# A minibinder against ribosome-binding factor A

The target was ribosome-binding factor A from Chloroflexota.

Target sequence: MPSRRIERINHLLRQEIADLLTREVKDATLHSALISITDVETSSDLRSAKVYFSVYGDEEEIKAAEAHLKRASGFLHHNLKERLDLRHTPYLEFVVDRSLARGDRIMRLMRTIEEERGHQEP

Starting binder sequence: SEEEEVYKARIAFLERKLDLAQELRRRTKAEGPDDAEEIVQQADDFIAFVREALKQPRALLKEAQQ

Every structure and binding outcome described here came from computation, not measurement.

## The hydrophobic center

The first variant, K17F/L24V, was predicted to underperform the starting design, which remained the running best. Both swaps lay in the binder's first helix. F17 kept the lysine's contact with target L34 but exchanged M107 for M110. V24 still met target I106, L109 and I113 and added M110, so the contacts offered no clear explanation for the decline.

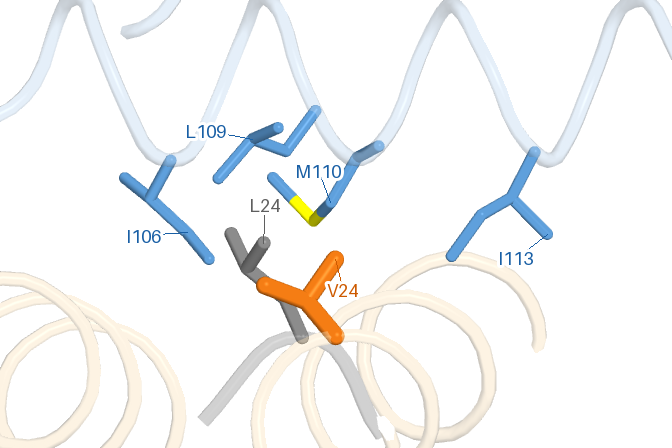
L24V is shown with the old side chain in gray, the new one in orange, and target I106, L109, M110 and I113 in blue. In every panel, a dashed line is a polar contact in that particular model; some don't hold up in repeat predictions, and the text doesn't count them.

For F13L/P57Y, the computed verdict was beneficial, and both swaps were carried forward. In the binder's second helix, P57 had only grazed target T22, whereas Y57 rested against it. Removing a proline may also have steadied that helix. In the first helix, L13 gave up the phenylalanine's contact with target L34 and merely brushed S32. The tyrosine seemed the likelier contributor, but neither swap was tried alone.

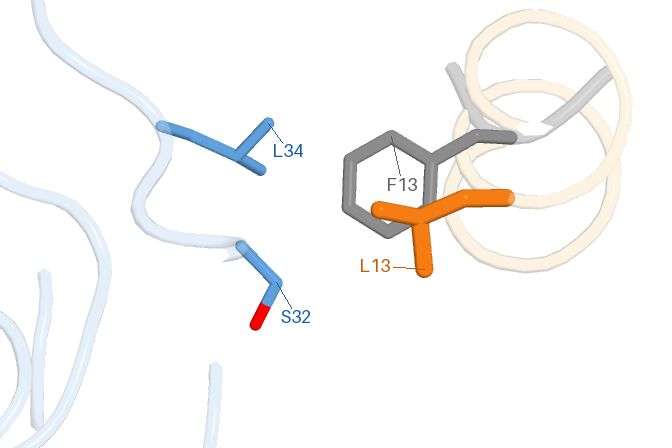
F13L is shown beside target S32 and L34.

The predicted affinity of E3D/L24F sank far below that of the running best. Binder position 3 lost only a glancing contact with target K26. F24 added target I106 to the leucine's partners, L109 and I113, but binder I39 lost its hold on L109. The rigid ring may have disturbed the neighboring packing.

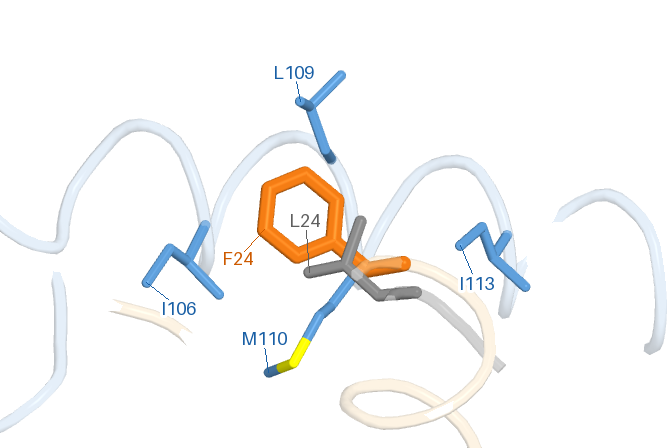
L24F is shown against target I106, L109, M110 and I113.

As for Q42E/F46V, the binder ended up with much worse modelled binding, and the pair was dropped. In the second helix, E42 exchanged contact with target R102 for a salt bridge to R105. Binder F46 had spanned target L34, Y56, I106, M107 and M110, and valine no longer reached L34. The smaller side chain probably filled this broad patch less well, although the glutamate could have shared the blame.

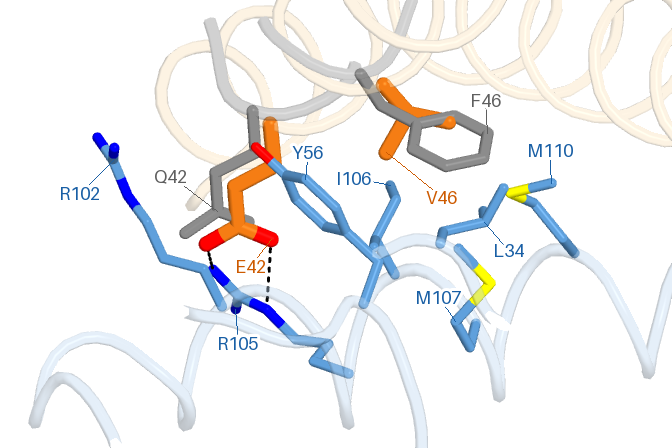
Q42E/F46V is shown among target L34, Y56, R102, R105, I106, M107 and M110.

## Exposed backbone and the charged rim

The binder bearing A53R was predicted to engage the target more tightly than the running best, and the swap was kept. A53, in the second helix, had no lasting partner. Arginine reached across to hydrogen-bond with the backbone of target A33 and I35. Its long side chain ends in donors well suited to exposed carbonyl oxygens, and these bonds apparently outweighed some lost packing at binder Q42, F46 and F49.

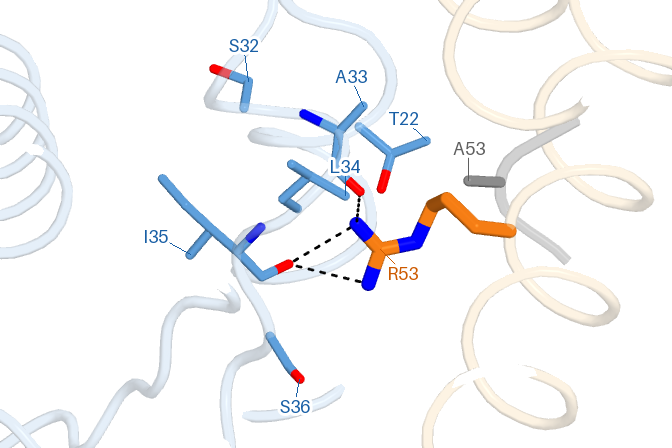
A53R is shown near target T22 and the stretch from S32 to S36.

For L13V/E23Q, the predicted binding verdict was unfavorable. Binder L13 had by then settled against target L30, and the shorter valine found no steady partner. Further along the first helix, Q23 stayed against target I113 and R117, but the salt bridge to R117 became a hydrogen bond. Either the lost packing or the lost charge pairing could have been responsible.

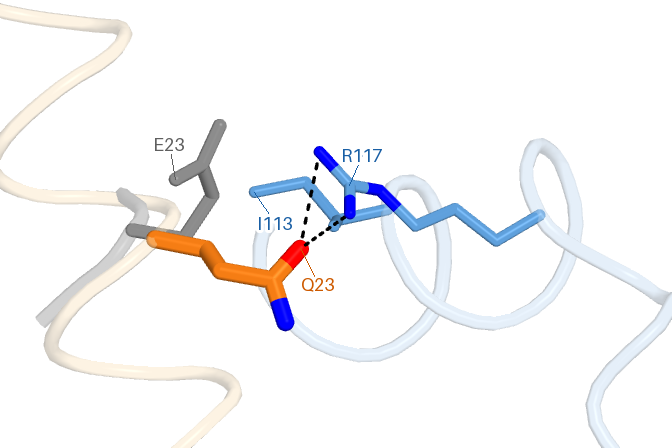
E23Q is shown with target I113 and R117.

The E2M/L14M variant performed like the running best in the predictions and was not adopted. Near the binder's amino terminus, either residue at position 2 only skimmed target V25. M14 extended the leucine's contact with target A33 to L34, while binder Y57 lost a hydrogen bond to the backbone of target T22. These small changes may have cancelled out.

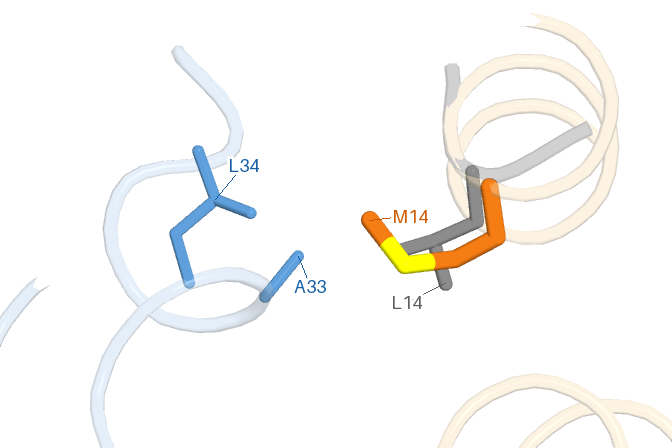
L14M is shown beside target A33 and L34.

The single swap R27Y was computed to be detrimental. Late in the binder's first helix, R27 had lain against target I113 and formed a salt bridge with E116, and tyrosine kept neither interaction. Arginine probably suited this spot because it offered a flexible hydrocarbon stem to the isoleucine and a positive tip to the glutamate.

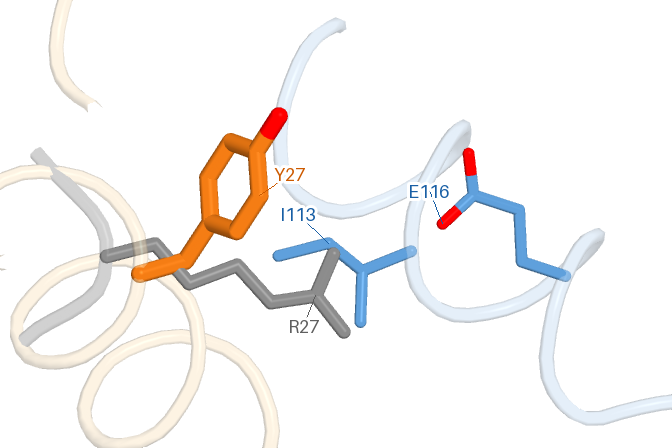
R27Y is shown with target I113 and E116.

## The central patch and its flanks

With Y7W/L24Y, expected affinity fell far below that of the running best. Binder W7 stayed against target R23 and V25 but lost the tyrosine's hydrogen bond to the R23 backbone. Binder Y24 lost contact with target M110, and binder I39 again parted from target L109. The resemblance to L24F suggested that an aromatic ring fitted poorly here, though the tryptophan may have added to the cost.

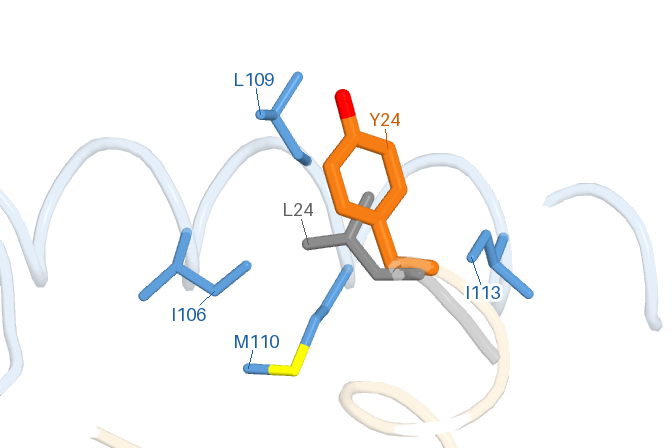
L24Y is shown against target I106, L109, M110 and I113.

As for R10K/L60F, the design was predicted to bind about as well as before, and the running best stood. Binder R10 had touched target A33 and hydrogen-bonded to the backbone of T22 and E24. Lysine instead met target L30 and bonded to S32, perhaps a fair exchange. In the second helix, F60 covered target T22 and R23 just as leucine had.

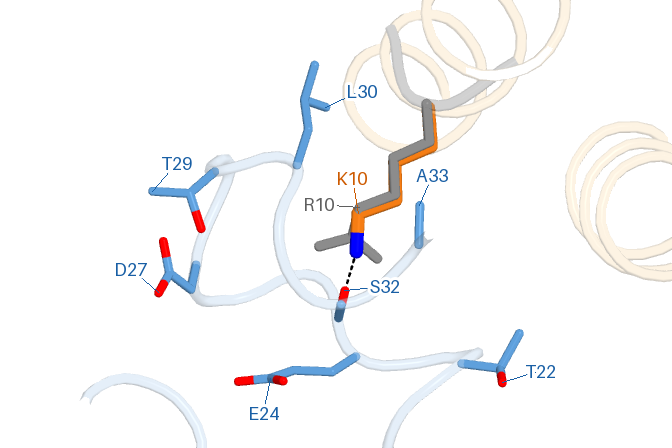
R10K is shown among target T22, E24, D27, L30, S32 and A33.

The binder bearing L24I/F46Y was modelled as engaging the target less tightly than the running best. I24 retained target I106, L109, M110 and I113, and Y46 retained target Y56, M107 and M110, so the partners alone did not explain the result. Isoleucine's branching near the backbone, or a hydroxyl placed in oily surroundings, might have carried a penalty.

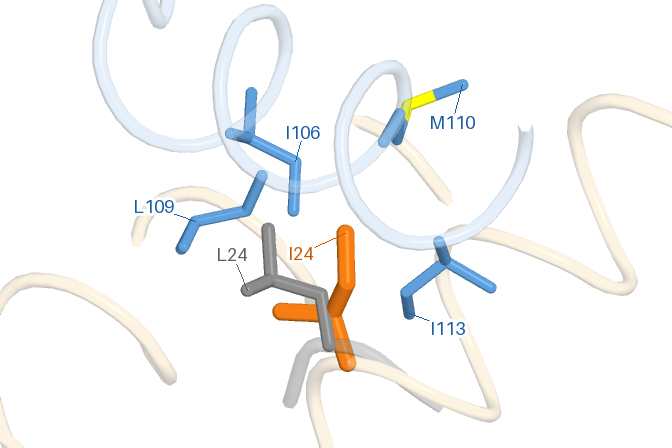
L24I is shown with target I106, L109, M110 and I113.

For F46A alone, the computed verdict was unfavorable. Alanine still touched target Y56 but could not reach M107 or M110, and binder R53 lost its hydrogen bond to the backbone of target I35. New contacts from binder L13 and K17 did not make up the difference. The phenyl ring appeared to cover the methionines and perhaps to help position the rest of the second helix.

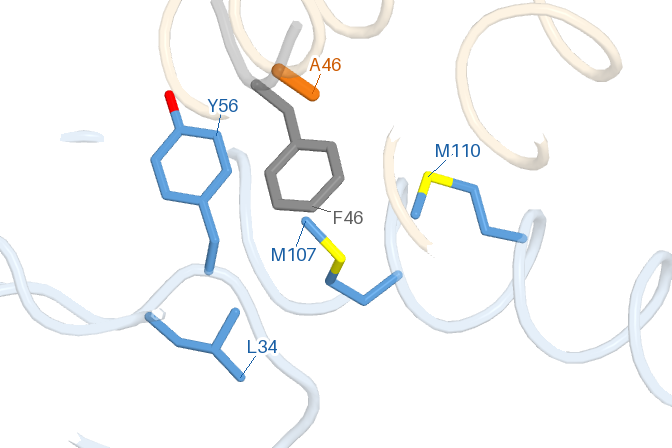
F46A is shown facing target L34, Y56, M107 and M110.

The L13Y/A43T variant was predicted to outperform the running best and took its place. Where binder L13 had met only target L30, tyrosine lay against L30, H31 and L34 and hydrogen-bonded to H31. Binder position 43 remained at the fringe of target I106, and binder F46 regained target L34. A ring with a polar tip plausibly suited this mixed surface, although the threonine's share could not be separated.

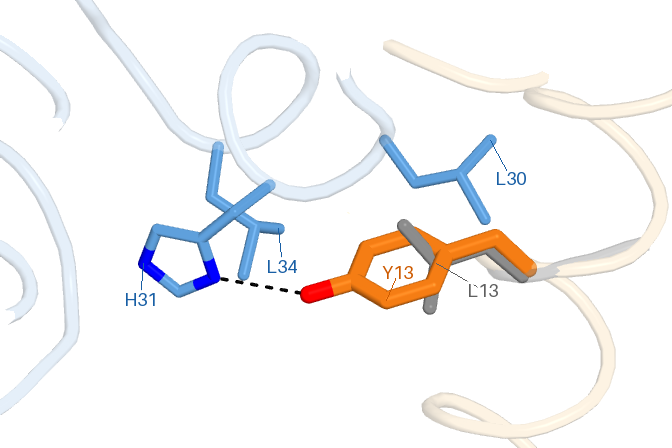
L13Y is shown beside target L30, H31 and L34.

For D19E/F46I, the modelled effect was detrimental. Binder position 19 kept its salt bridge to target R117 with the longer acid. I46 held on to target Y56 and picked up I106, but lost L34, M107 and M110. As with valine and alanine, an aliphatic side chain seemed a poor substitute for the broad face of phenylalanine.

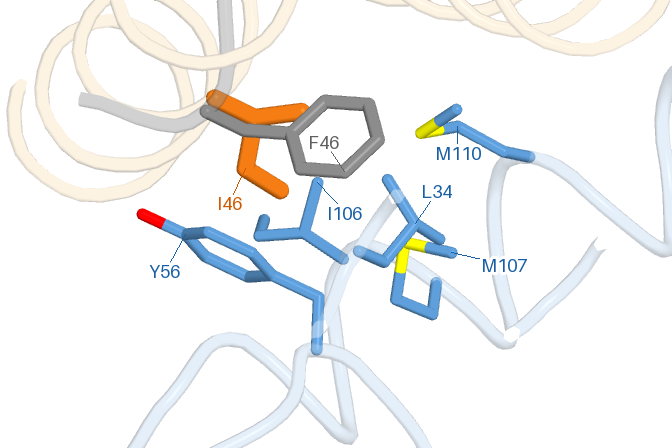
F46I is shown among target L34, Y56, I106, M107 and M110.

## Along the target's helices

The predicted affinity of E2Y/Q42E stayed about level with the running best, and neither swap was kept. Binder E2 had no steady partner, whereas Y2 lay against target V25 and bonded to its backbone. E42 replaced a hydrogen bond to target R105 with a salt bridge but lost I106. This result hinted that the valine had been the costlier half of the earlier Q42E/F46V pair.

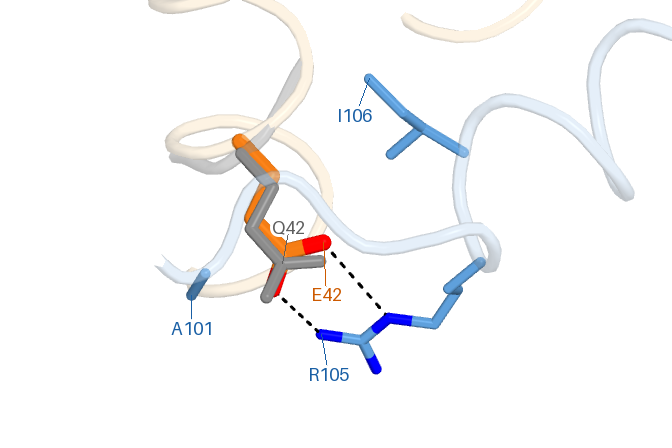
Q42E is shown with target A101, R105 and I106.

As for E38V/L60T, computed binding ended up much as before, leaving the running best unchanged. In the second helix, V38 gave up a salt bridge to target R105, and T60 only brushed target T22 and R23, where leucine had made firm contact. Both interactions seemed dispensable, the first perhaps because D35, in the binder's loop, could also pair with R105.

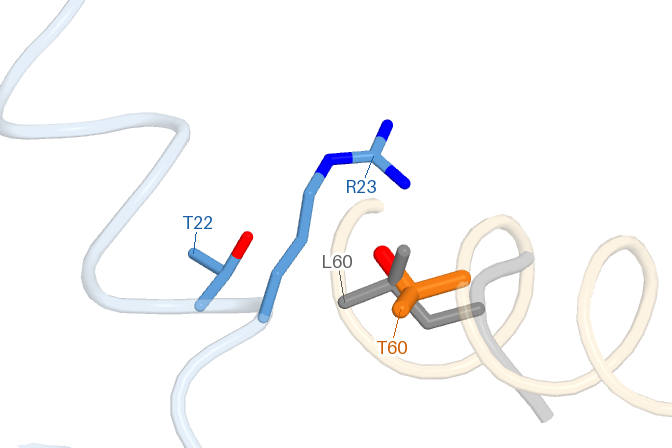
L60T is shown beside target T22 and R23.

The binder bearing T43I/F46Y was expected to hold the target less tightly than the running best. I43 made firmer contact with target I106, but Y46 lost target L34, and binder E38 and I39 parted from target R105 and L109, respectively. Tyrosine at position 46 had again accompanied a decline, suggesting an unwelcome hydroxyl, though crowding by I43 was also possible.

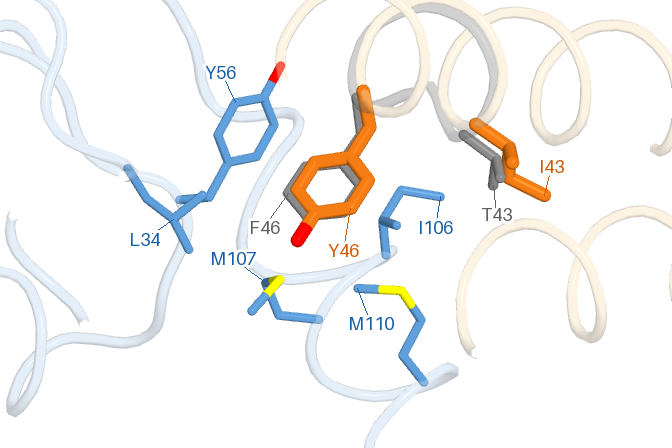
T43I/F46Y is shown among target L34, Y56, I106, M107 and M110.

For L20F/E63D, the predicted verdict was unfavorable. In the first helix, F20 kept target M110 and E114 but traded the nonpolar I113 for R117. Near the binder's carboxyl terminus, D63 lost the glutamate's salt bridge to target R23, probably because it was too short. Either change could have accounted for the decline.

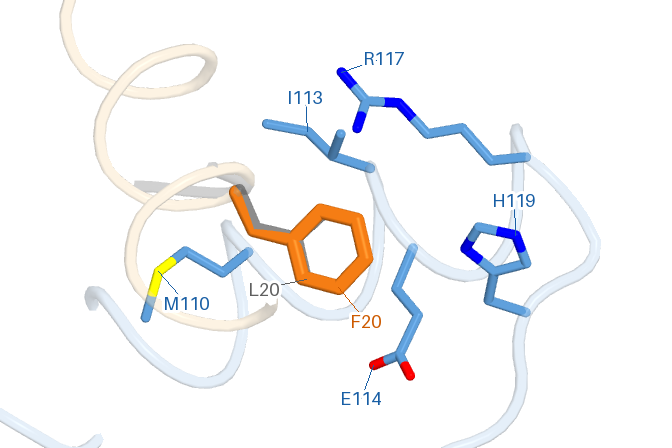
L20F is shown with target M110, I113, E114, R117 and H119.

## The whole interface

The best design overall was the one reached with L13Y/A43T. It differed from the start by F13Y/A43T/A53R/P57Y, had a confidently modelled interface, and was predicted to bind far better.

Final binder sequence: SEEEEVYKARIAYLERKLDLAQELRRRTKAEGPDDAEEIVQQTDDFIAFVRERLKQYRALLKEAQQ

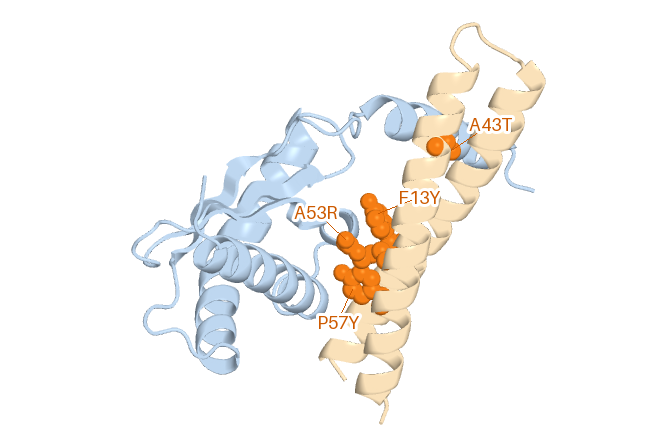
The final complex is shown with the target in pale blue, the binder in pale orange, and the side chains that differ from the start as orange spheres.

The predictions favored a closely fitted hydrophobic center: binder F46 against target L34, Y56, M107 and M110, with leucines at binder positions 20 and 24 along the target helix bearing I106, L109, M110 and I113. Around it, they favored long side chains with polar tips. Binder R53 reached the backbone of target A33 and I35, and binder R27 paired with target E116. Single swaps supported both arginines and F46, while the case for the leucines, for Y13 beside target H31 and for Y57 beside target T22 rested on paired swaps.

Variants changing binder positions 2, 10, 14, 38 and 60 made little predicted difference, so gaining or losing a contact was not by itself a reliable guide. The predictions argued against replacing binder F46, even with tyrosine, and against giving up the charge at position 27. They also disfavored every variant that altered binder L24, most strongly those that placed an aromatic ring there.